# Shaping a nanobody against a universal stress protein

This site on a universal stress protein from Pseudomonadota poses a problem of mixed chemistry. Loops rich in phenylalanine and proline lie beside a helix carrying lysine, glutamate and histidine, so a binder has to cover a greasy surface without stranding the neighbouring polar groups away from water.

Target sequence: MFKNVLLAVDLNHDASWKKALPVAIANCKSTGARLHVVMVMPDFGMTIVATQFPKDFAKKLRDETERHLKEFVDKHVTPAIDAKYAVLAGGTVYELILRYAEQHSIDLIIMAAYRPDFKTFLLGPNAERVARHAKASVLVVRE

Starting nanobody: QVQLQESGGGLVQAGGSLRLSCAASGNTSRFFVDGWYRQAPGKEREFVAAIFSLGDTSYADSVKGRFTISRDNAKNTVYLQMNSLKPEDTAVYYCASGLGTYWGQGTQVTVSS

In silico complex, binder last:
């Protein structure tokens, strides 16, 4: 029986949660597990202009992301589930997810597979890396 | 895919004004931030202004008080009102969504003295 379930989402892309969220909700409702809805903040270090942003820019983006994630959880997760949400930053997507999972005793990680590109049906690199390295069980939800 | 189309560039005298538009089309999922960037010849692309999905804004120090970013959600269009233009504002201006996940093709702004 799982006690702490993590759902990784990217609210910029519905495919990251459209099928995975119902699976996470059904699992938590049946078991009484706590649900952690996690999103990784956009990585400023990968943009050519990252060093030119005003000092308040990162805080504003984090606050905006947290507000959207809270609204998402409030809208889509029944109050009967003990739900937490978190915005992660300061690393690669899979590393941040794995670190959070360790810190919060996550025993099930739920992630959507990325859509195939160029007619290839492959797991996204983040789902692949999480499944390879996690101590927790990993459920990859396909379209 | 999101497609971004800039318009409104041109030649203007110092002290003048221009309004740039950036129309978005395609799969217009909500990125949490949209913005304007610019690139002068021989220089790196630099941040100009950003607008967040809830309406908060951020500006580069060099344009603060002169430029205003705004958005019309019904038209999926972001605007940059540029007032009190200076020759140093001369650049190709690019709109971007998601901190540069998607870029427009750019529109030239030239400010003559």

Residues are numbered sequentially along each chain, not by an antibody scheme, and every mutation is in the binder. All structures and outcomes here are model predictions, untested by experiment.

## Step 1: L54S, L99F, G100I

With L54S in CDR2 and L99F and G100I in CDR3, predicted binding is improved over the start. F99 keeps the leucine's contacts with target P42, F44 and F57 and adds F53 and L61, suggesting that a ring fills this hydrophobic patch more fully. I100 reaches target T47, while S54 largely lets go of target E64 and R67. Their contributions cannot be separated, and all three are carried forward.

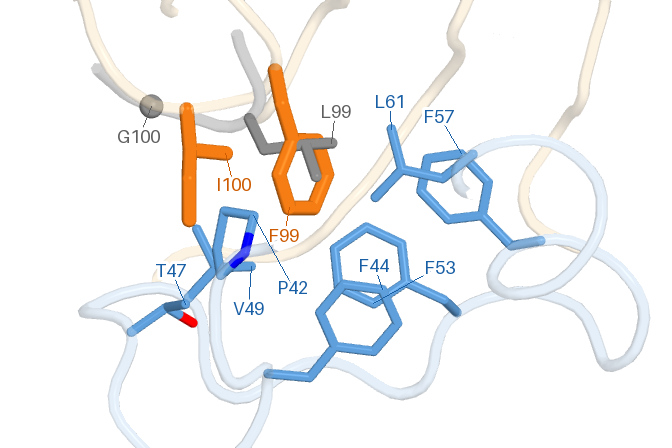
L99F and G100I near target F44, T47, F53 and L61, with old side chains gray, new ones orange and target residues blue. Dashes in these pictures mark polar contacts in a single prediction; a bond that most other predictions lack is treated as absent in the text.

## Step 2: F32S, G98T, F99V

Combining F32S, G98T and F99V is predicted to be harmful. S32 gives up packing against target M39, E64 and H68, and V99 no longer reaches target P42 or F53. Binder F31 picks up helix contacts and T98 meets target N12, but apparently this cannot replace the lost rings. The best design so far stands.

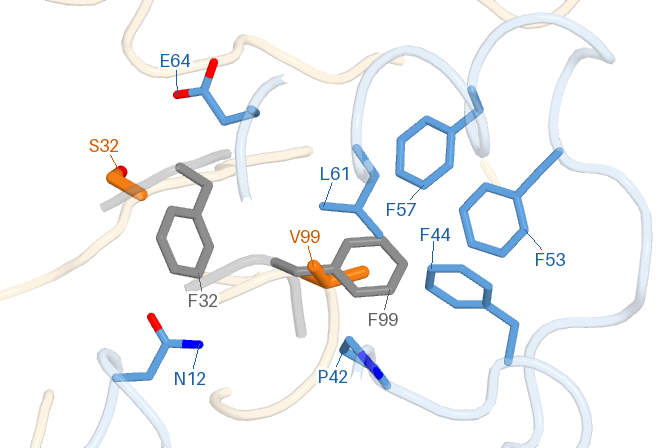
F99V and F32S with target P42, F53, L61 and E64.

## Step 3: F52H, S58R

F52H and S58R sharply reduce predicted binding and are dropped. F52 normally lies against target F57, K60, L61 and E64, with S58 also against target F57. The variant cannot be placed reliably, so I can only infer that a more polar ring, a nearby positive charge, or both suit this surface poorly.

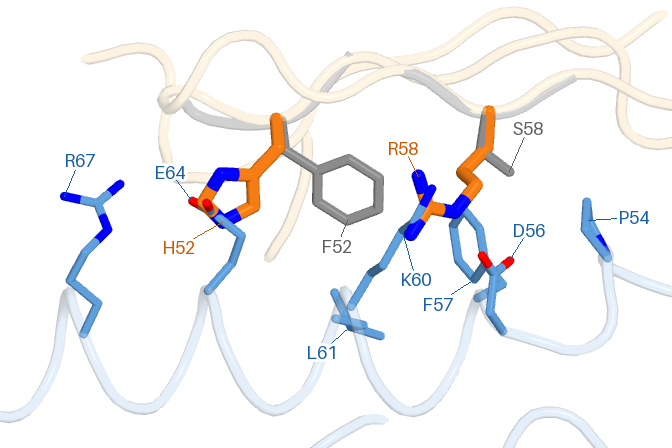
F52H and S58R superimposed on the earlier pose, beside target F57, K60, L61 and E64.

## Step 4: Y59F, T101V

After Y59F and T101V, predicted binding is essentially unchanged. Position 59 only grazes target P54, with or without its hydroxyl. V101 settles against target N12 to no evident benefit, and neither mutation is kept.

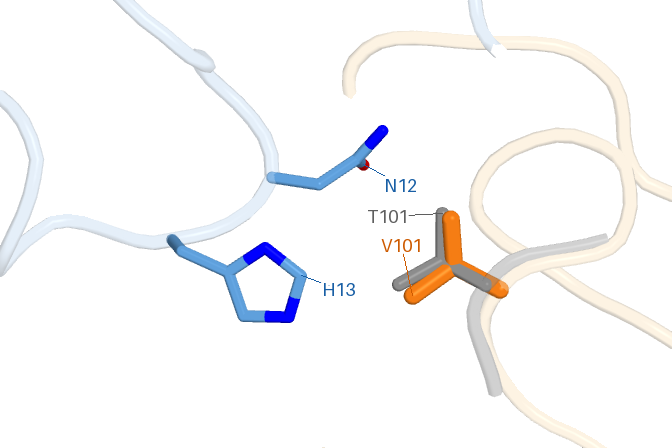
T101V beside target N12 and H13.

## Step 5: T28I, F32V

The CDR1 mutations T28I and F32V are predicted to be harmless, though they bring no gain and are not kept. Position 28 makes no lasting contact either way. V32 trades target M39 for T65 while staying against E64 and H68, and binder S53 loses some hydrogen bonds to the helix. Position 32 seems not to need a ring.

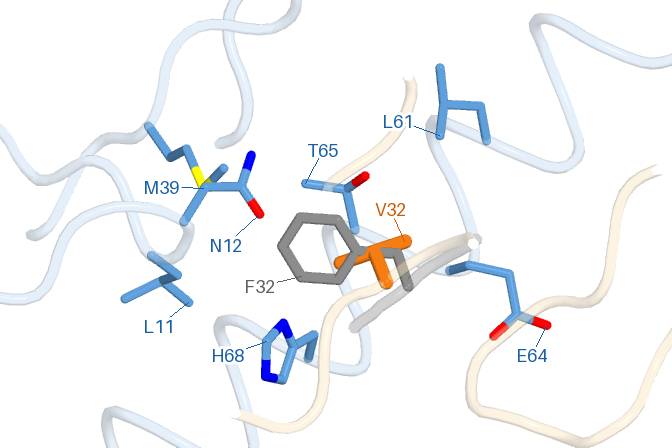
F32V with target M39, E64, T65 and H68.

## Step 6: S54H, F99L, Y102L

S54H, F99L and Y102L together reduce predicted binding. H54 rests on target R67, but L99 retains only target P42 and L61, and L102 cannot make the tyrosine's hydrogen bond to the backbone of target N12. Lost packing against the target's phenylalanines is a plausible cause. The set is discarded.

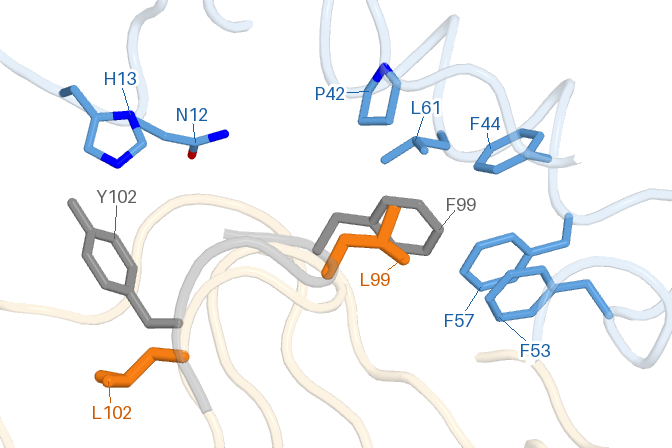
F99L and Y102L with target N12, F44, F53 and F57.

## Step 7: F52N, S58V, Y59R

Predicted binding is reduced by F52N, S58V and Y59R, so none is kept. N52 still meets target F57 and E64 but loses K60 and L61. Although V58 gains target P54, the binder shifts and its framework residues Y37, E44 and F47 shed contacts. As in step 3, losing the phenylalanine may unseat the binder from the helix.

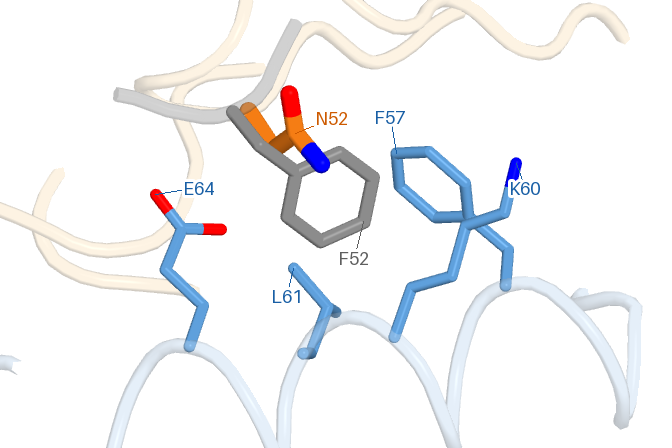
F52N against target F57, K60, L61 and E64.

## Step 8: F32V, S53R

Pairing F32V with S53R is predicted to be helpful, and both enter the best design so far. R53 exchanges the serine's hydrogen bonds for packing on target H68 and a salt bridge to target E71, while V32 sits as in step 5. Since the valine brings no gain there, the arginine's reach and charge are the likelier explanation.

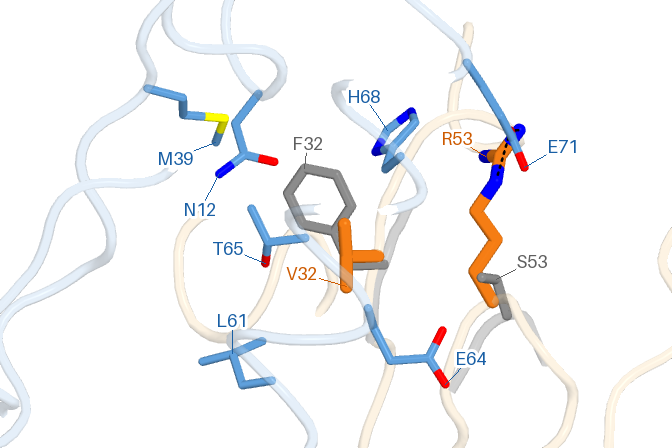
F32V and S53R with target E64, T65, H68 and E71.

## Step 9: F52R, R53S, T101Y

With F52R, R53S and T101Y, predicted binding is greatly reduced, and the variant is set aside. There is no trustworthy complex to inspect. Still, the mutations put a charge where F52 covers target F57 and L61 and remove the partner of target E71, and either could be costly.

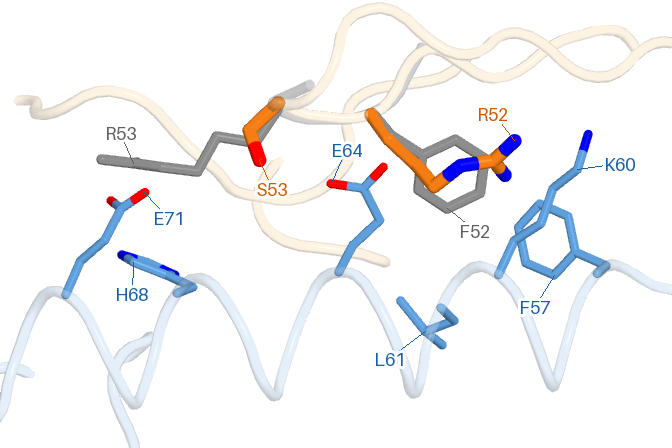
F52R and R53S overlaid on the earlier pose, near target F57, K60, L61 and E71.

## Step 10: G98R, F99L, I100L

The CDR3 mutations G98R, F99L and I100L are predicted to be harmful. R98 gains a salt bridge to target D14 and a hydrogen bond to the backbone of target N12, but binder F31 and Y102 lose their hold on that asparagine. L99 also gives up target F53 and L61. The new polar contacts apparently do not repay these losses, and nothing is retained.

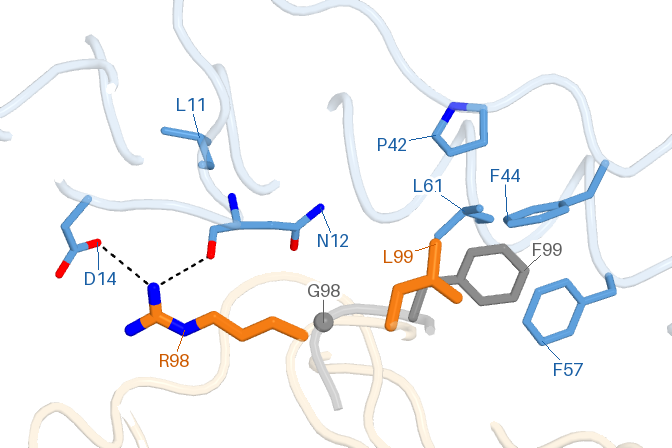
F99L and G98R with target N12, D14, F44 and L61.

## Step 11: V32T, I100F

V32T and I100F leave predicted binding about the same and are not adopted. T32 hydrogen-bonds to target H68 and, through its backbone, to target N12. F100 lands on target F44 and F57, while F99 leaves target F53 and F57 for M39. This looks more like redistributed packing than added packing.

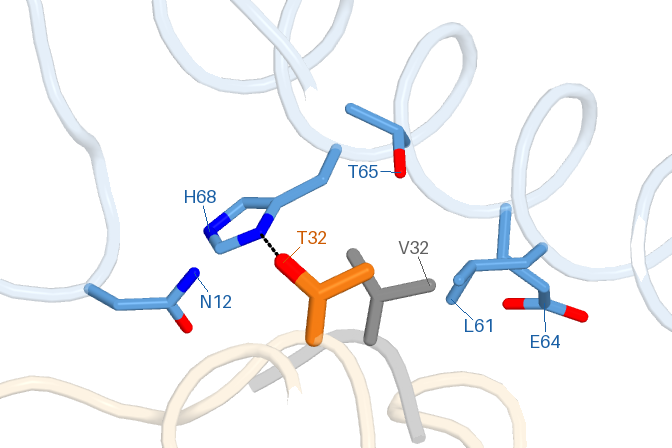
V32T with target N12, E64, T65 and H68.

## Step 12: F31W, S54T, D56Q

Introducing F31W, S54T and D56Q reduces predicted binding, so the best design so far stays. W31 meets target N12 as the phenylalanine does, and T54 keeps a side-chain hydrogen bond to target E64 but loses the backbone one. Q56 removes a negative charge close to target E64, along with the salt bridge to target K60. That bridge may be worth more than the repulsion costs.

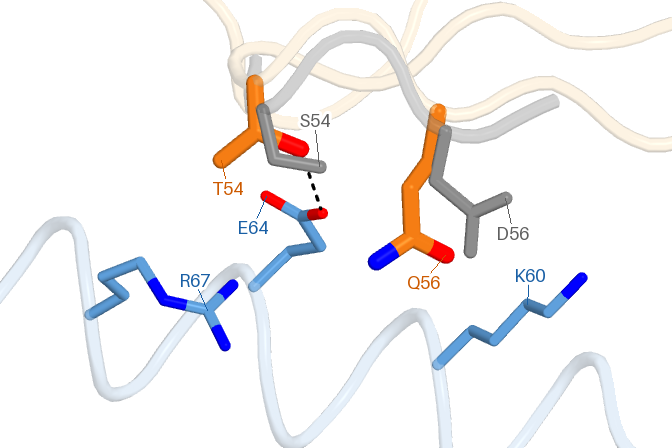
S54T and D56Q beside target K60, E64 and R67.

## Step 13: D34M, R53S

D34M with R53S is predicted to be harmful, and the pair is dropped. Neither side chain at position 34 engages the target steadily. S53 hydrogen-bonds to target R67 but forfeits the arginine's contacts with target H68 and E71. Read alongside step 8, this points to the lost arginine, although CDR3 contacts also rearrange.

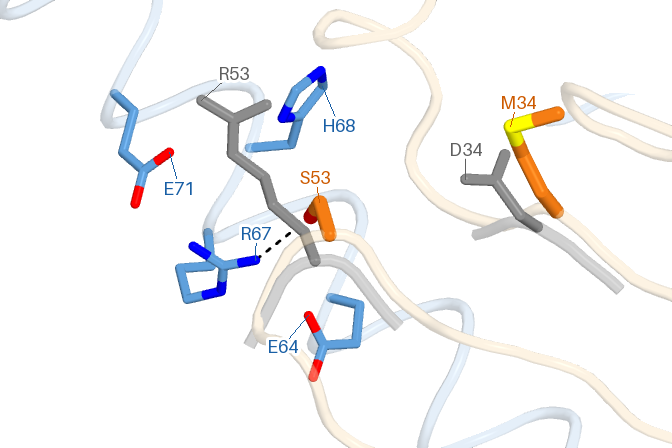
R53S and D34M with target R67, H68 and E71.

## Step 14: R53F, F99V, Y102M

Under R53F, F99V and Y102M, predicted binding is reduced. The binder's new F53 lies against target H68 and E71 but cannot form a salt bridge. V99 holds only target P42 and L61, and M102 has no stable contact. Binder I100 takes up target F44 and F53, apparently without making good the loss. None of the three is kept.

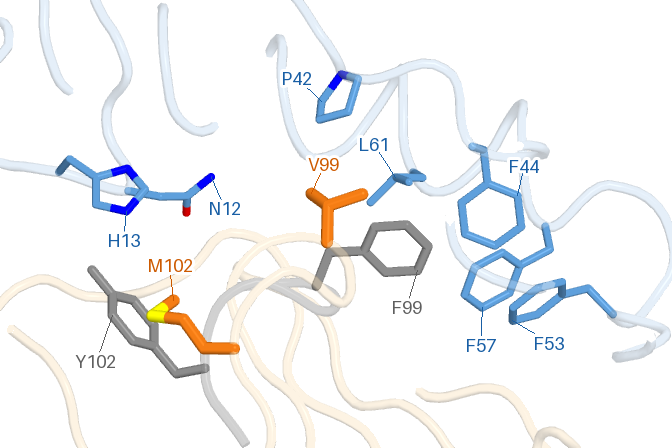
F99V and Y102M with target N12, P42, F44 and L61.

## Step 15: R30Q, V33M, D34M

R30Q, V33M and D34M improve predicted binding, and all are carried forward. The longer M33 spans target F57 and L61, where valine reaches only L61. F99 moves from target F53 and F57 toward M39 and M41, and the backbone of V32 hydrogen-bonds to target N12. Fuller hydrophobic packing may outweigh the loss of R30's salt bridge to target D14. M34 has no steady contact, so any contribution it makes is unexplained.

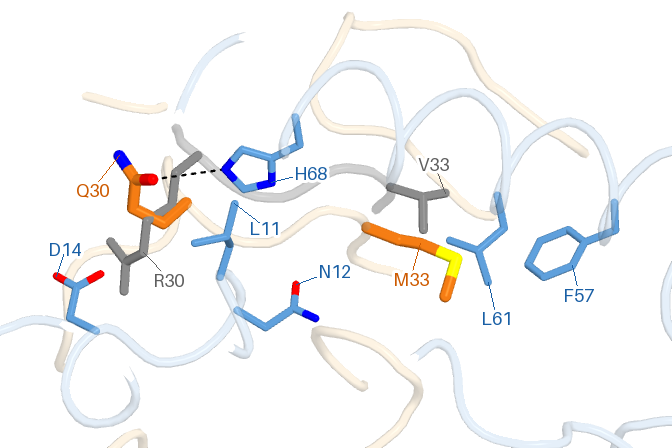
R30Q and V33M with target N12, D14, F57 and L61.

## Step 16: T101D, Y102V

T101D and Y102V are predicted to be helpful, and both are kept. D101 gains a hydrogen bond to target H13, though it sits near the like charge of target D10. V102 gives up the tyrosine's packing on target H13 and P116, and binder A50 and S58 lose target F57. The new bond may help, but the contacts do not fully explain the gain.

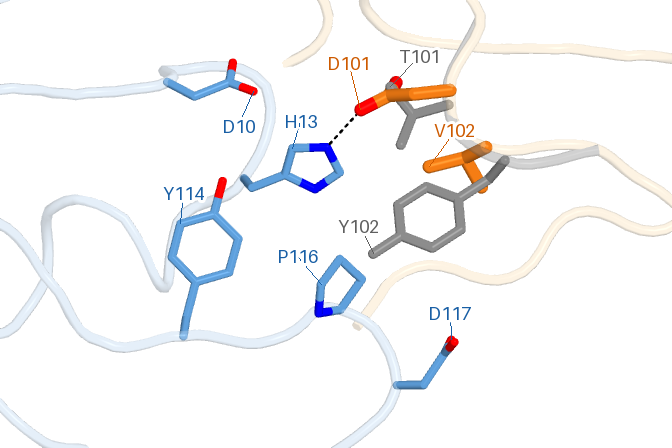
T101D and Y102V near target D10, H13 and P116.

## The resulting design

The best design overall carries R30Q, F32V, V33M, D34M, S53R, L54S, L99F, G100I, T101D and Y102V. Its predicted binding is greatly improved over the start, and its interface is modelled with confidence.

Final nanobody: QVQLQESGGGLVQAGGSLRLSCAASGNTSQFVMMGWYRQAPGKEREFVAAIFRSGDTSYADSVKGRFTISRDNAKNTVYLQMNSLKPEDTAVYYCASGFIDVWGQGTQVTVSS

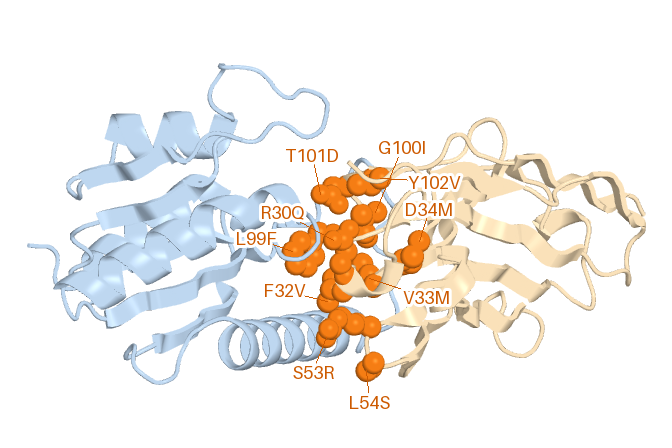
The final complex, with the target pale blue, the binder pale orange and side chains that differ from the start as orange spheres.

## What this target wants from a binder

The predictions favor a hydrophobic centre. Binder F52 covers target F57, K60, L61 and E64, with the flexible M33 also on target F57 and L61, while binder F99 fills the patch formed by target M39, M41, P42, F44 and L61. Binder I100 and the framework aromatics Y37, F47 and W103 extend this cover along the target loop from F44 to P54.

Around that centre they favor matched polar partners: a long positive side chain at binder position 53 for target E71, a small hydroxyl at 54 for target E64, an acid at 56 for target K60, and perhaps another at 101 for target H13. Binder position 32 tolerates phenylalanine, valine or threonine.

The changes to avoid are polar or charged replacements for F52, smaller aliphatic residues at 99, and loss of charge at 53 or 56. A salt bridge to target D14 does not appear worth sacrificing packing for. Because every step changes several residues, each of these preferences remains an inference from the predictions.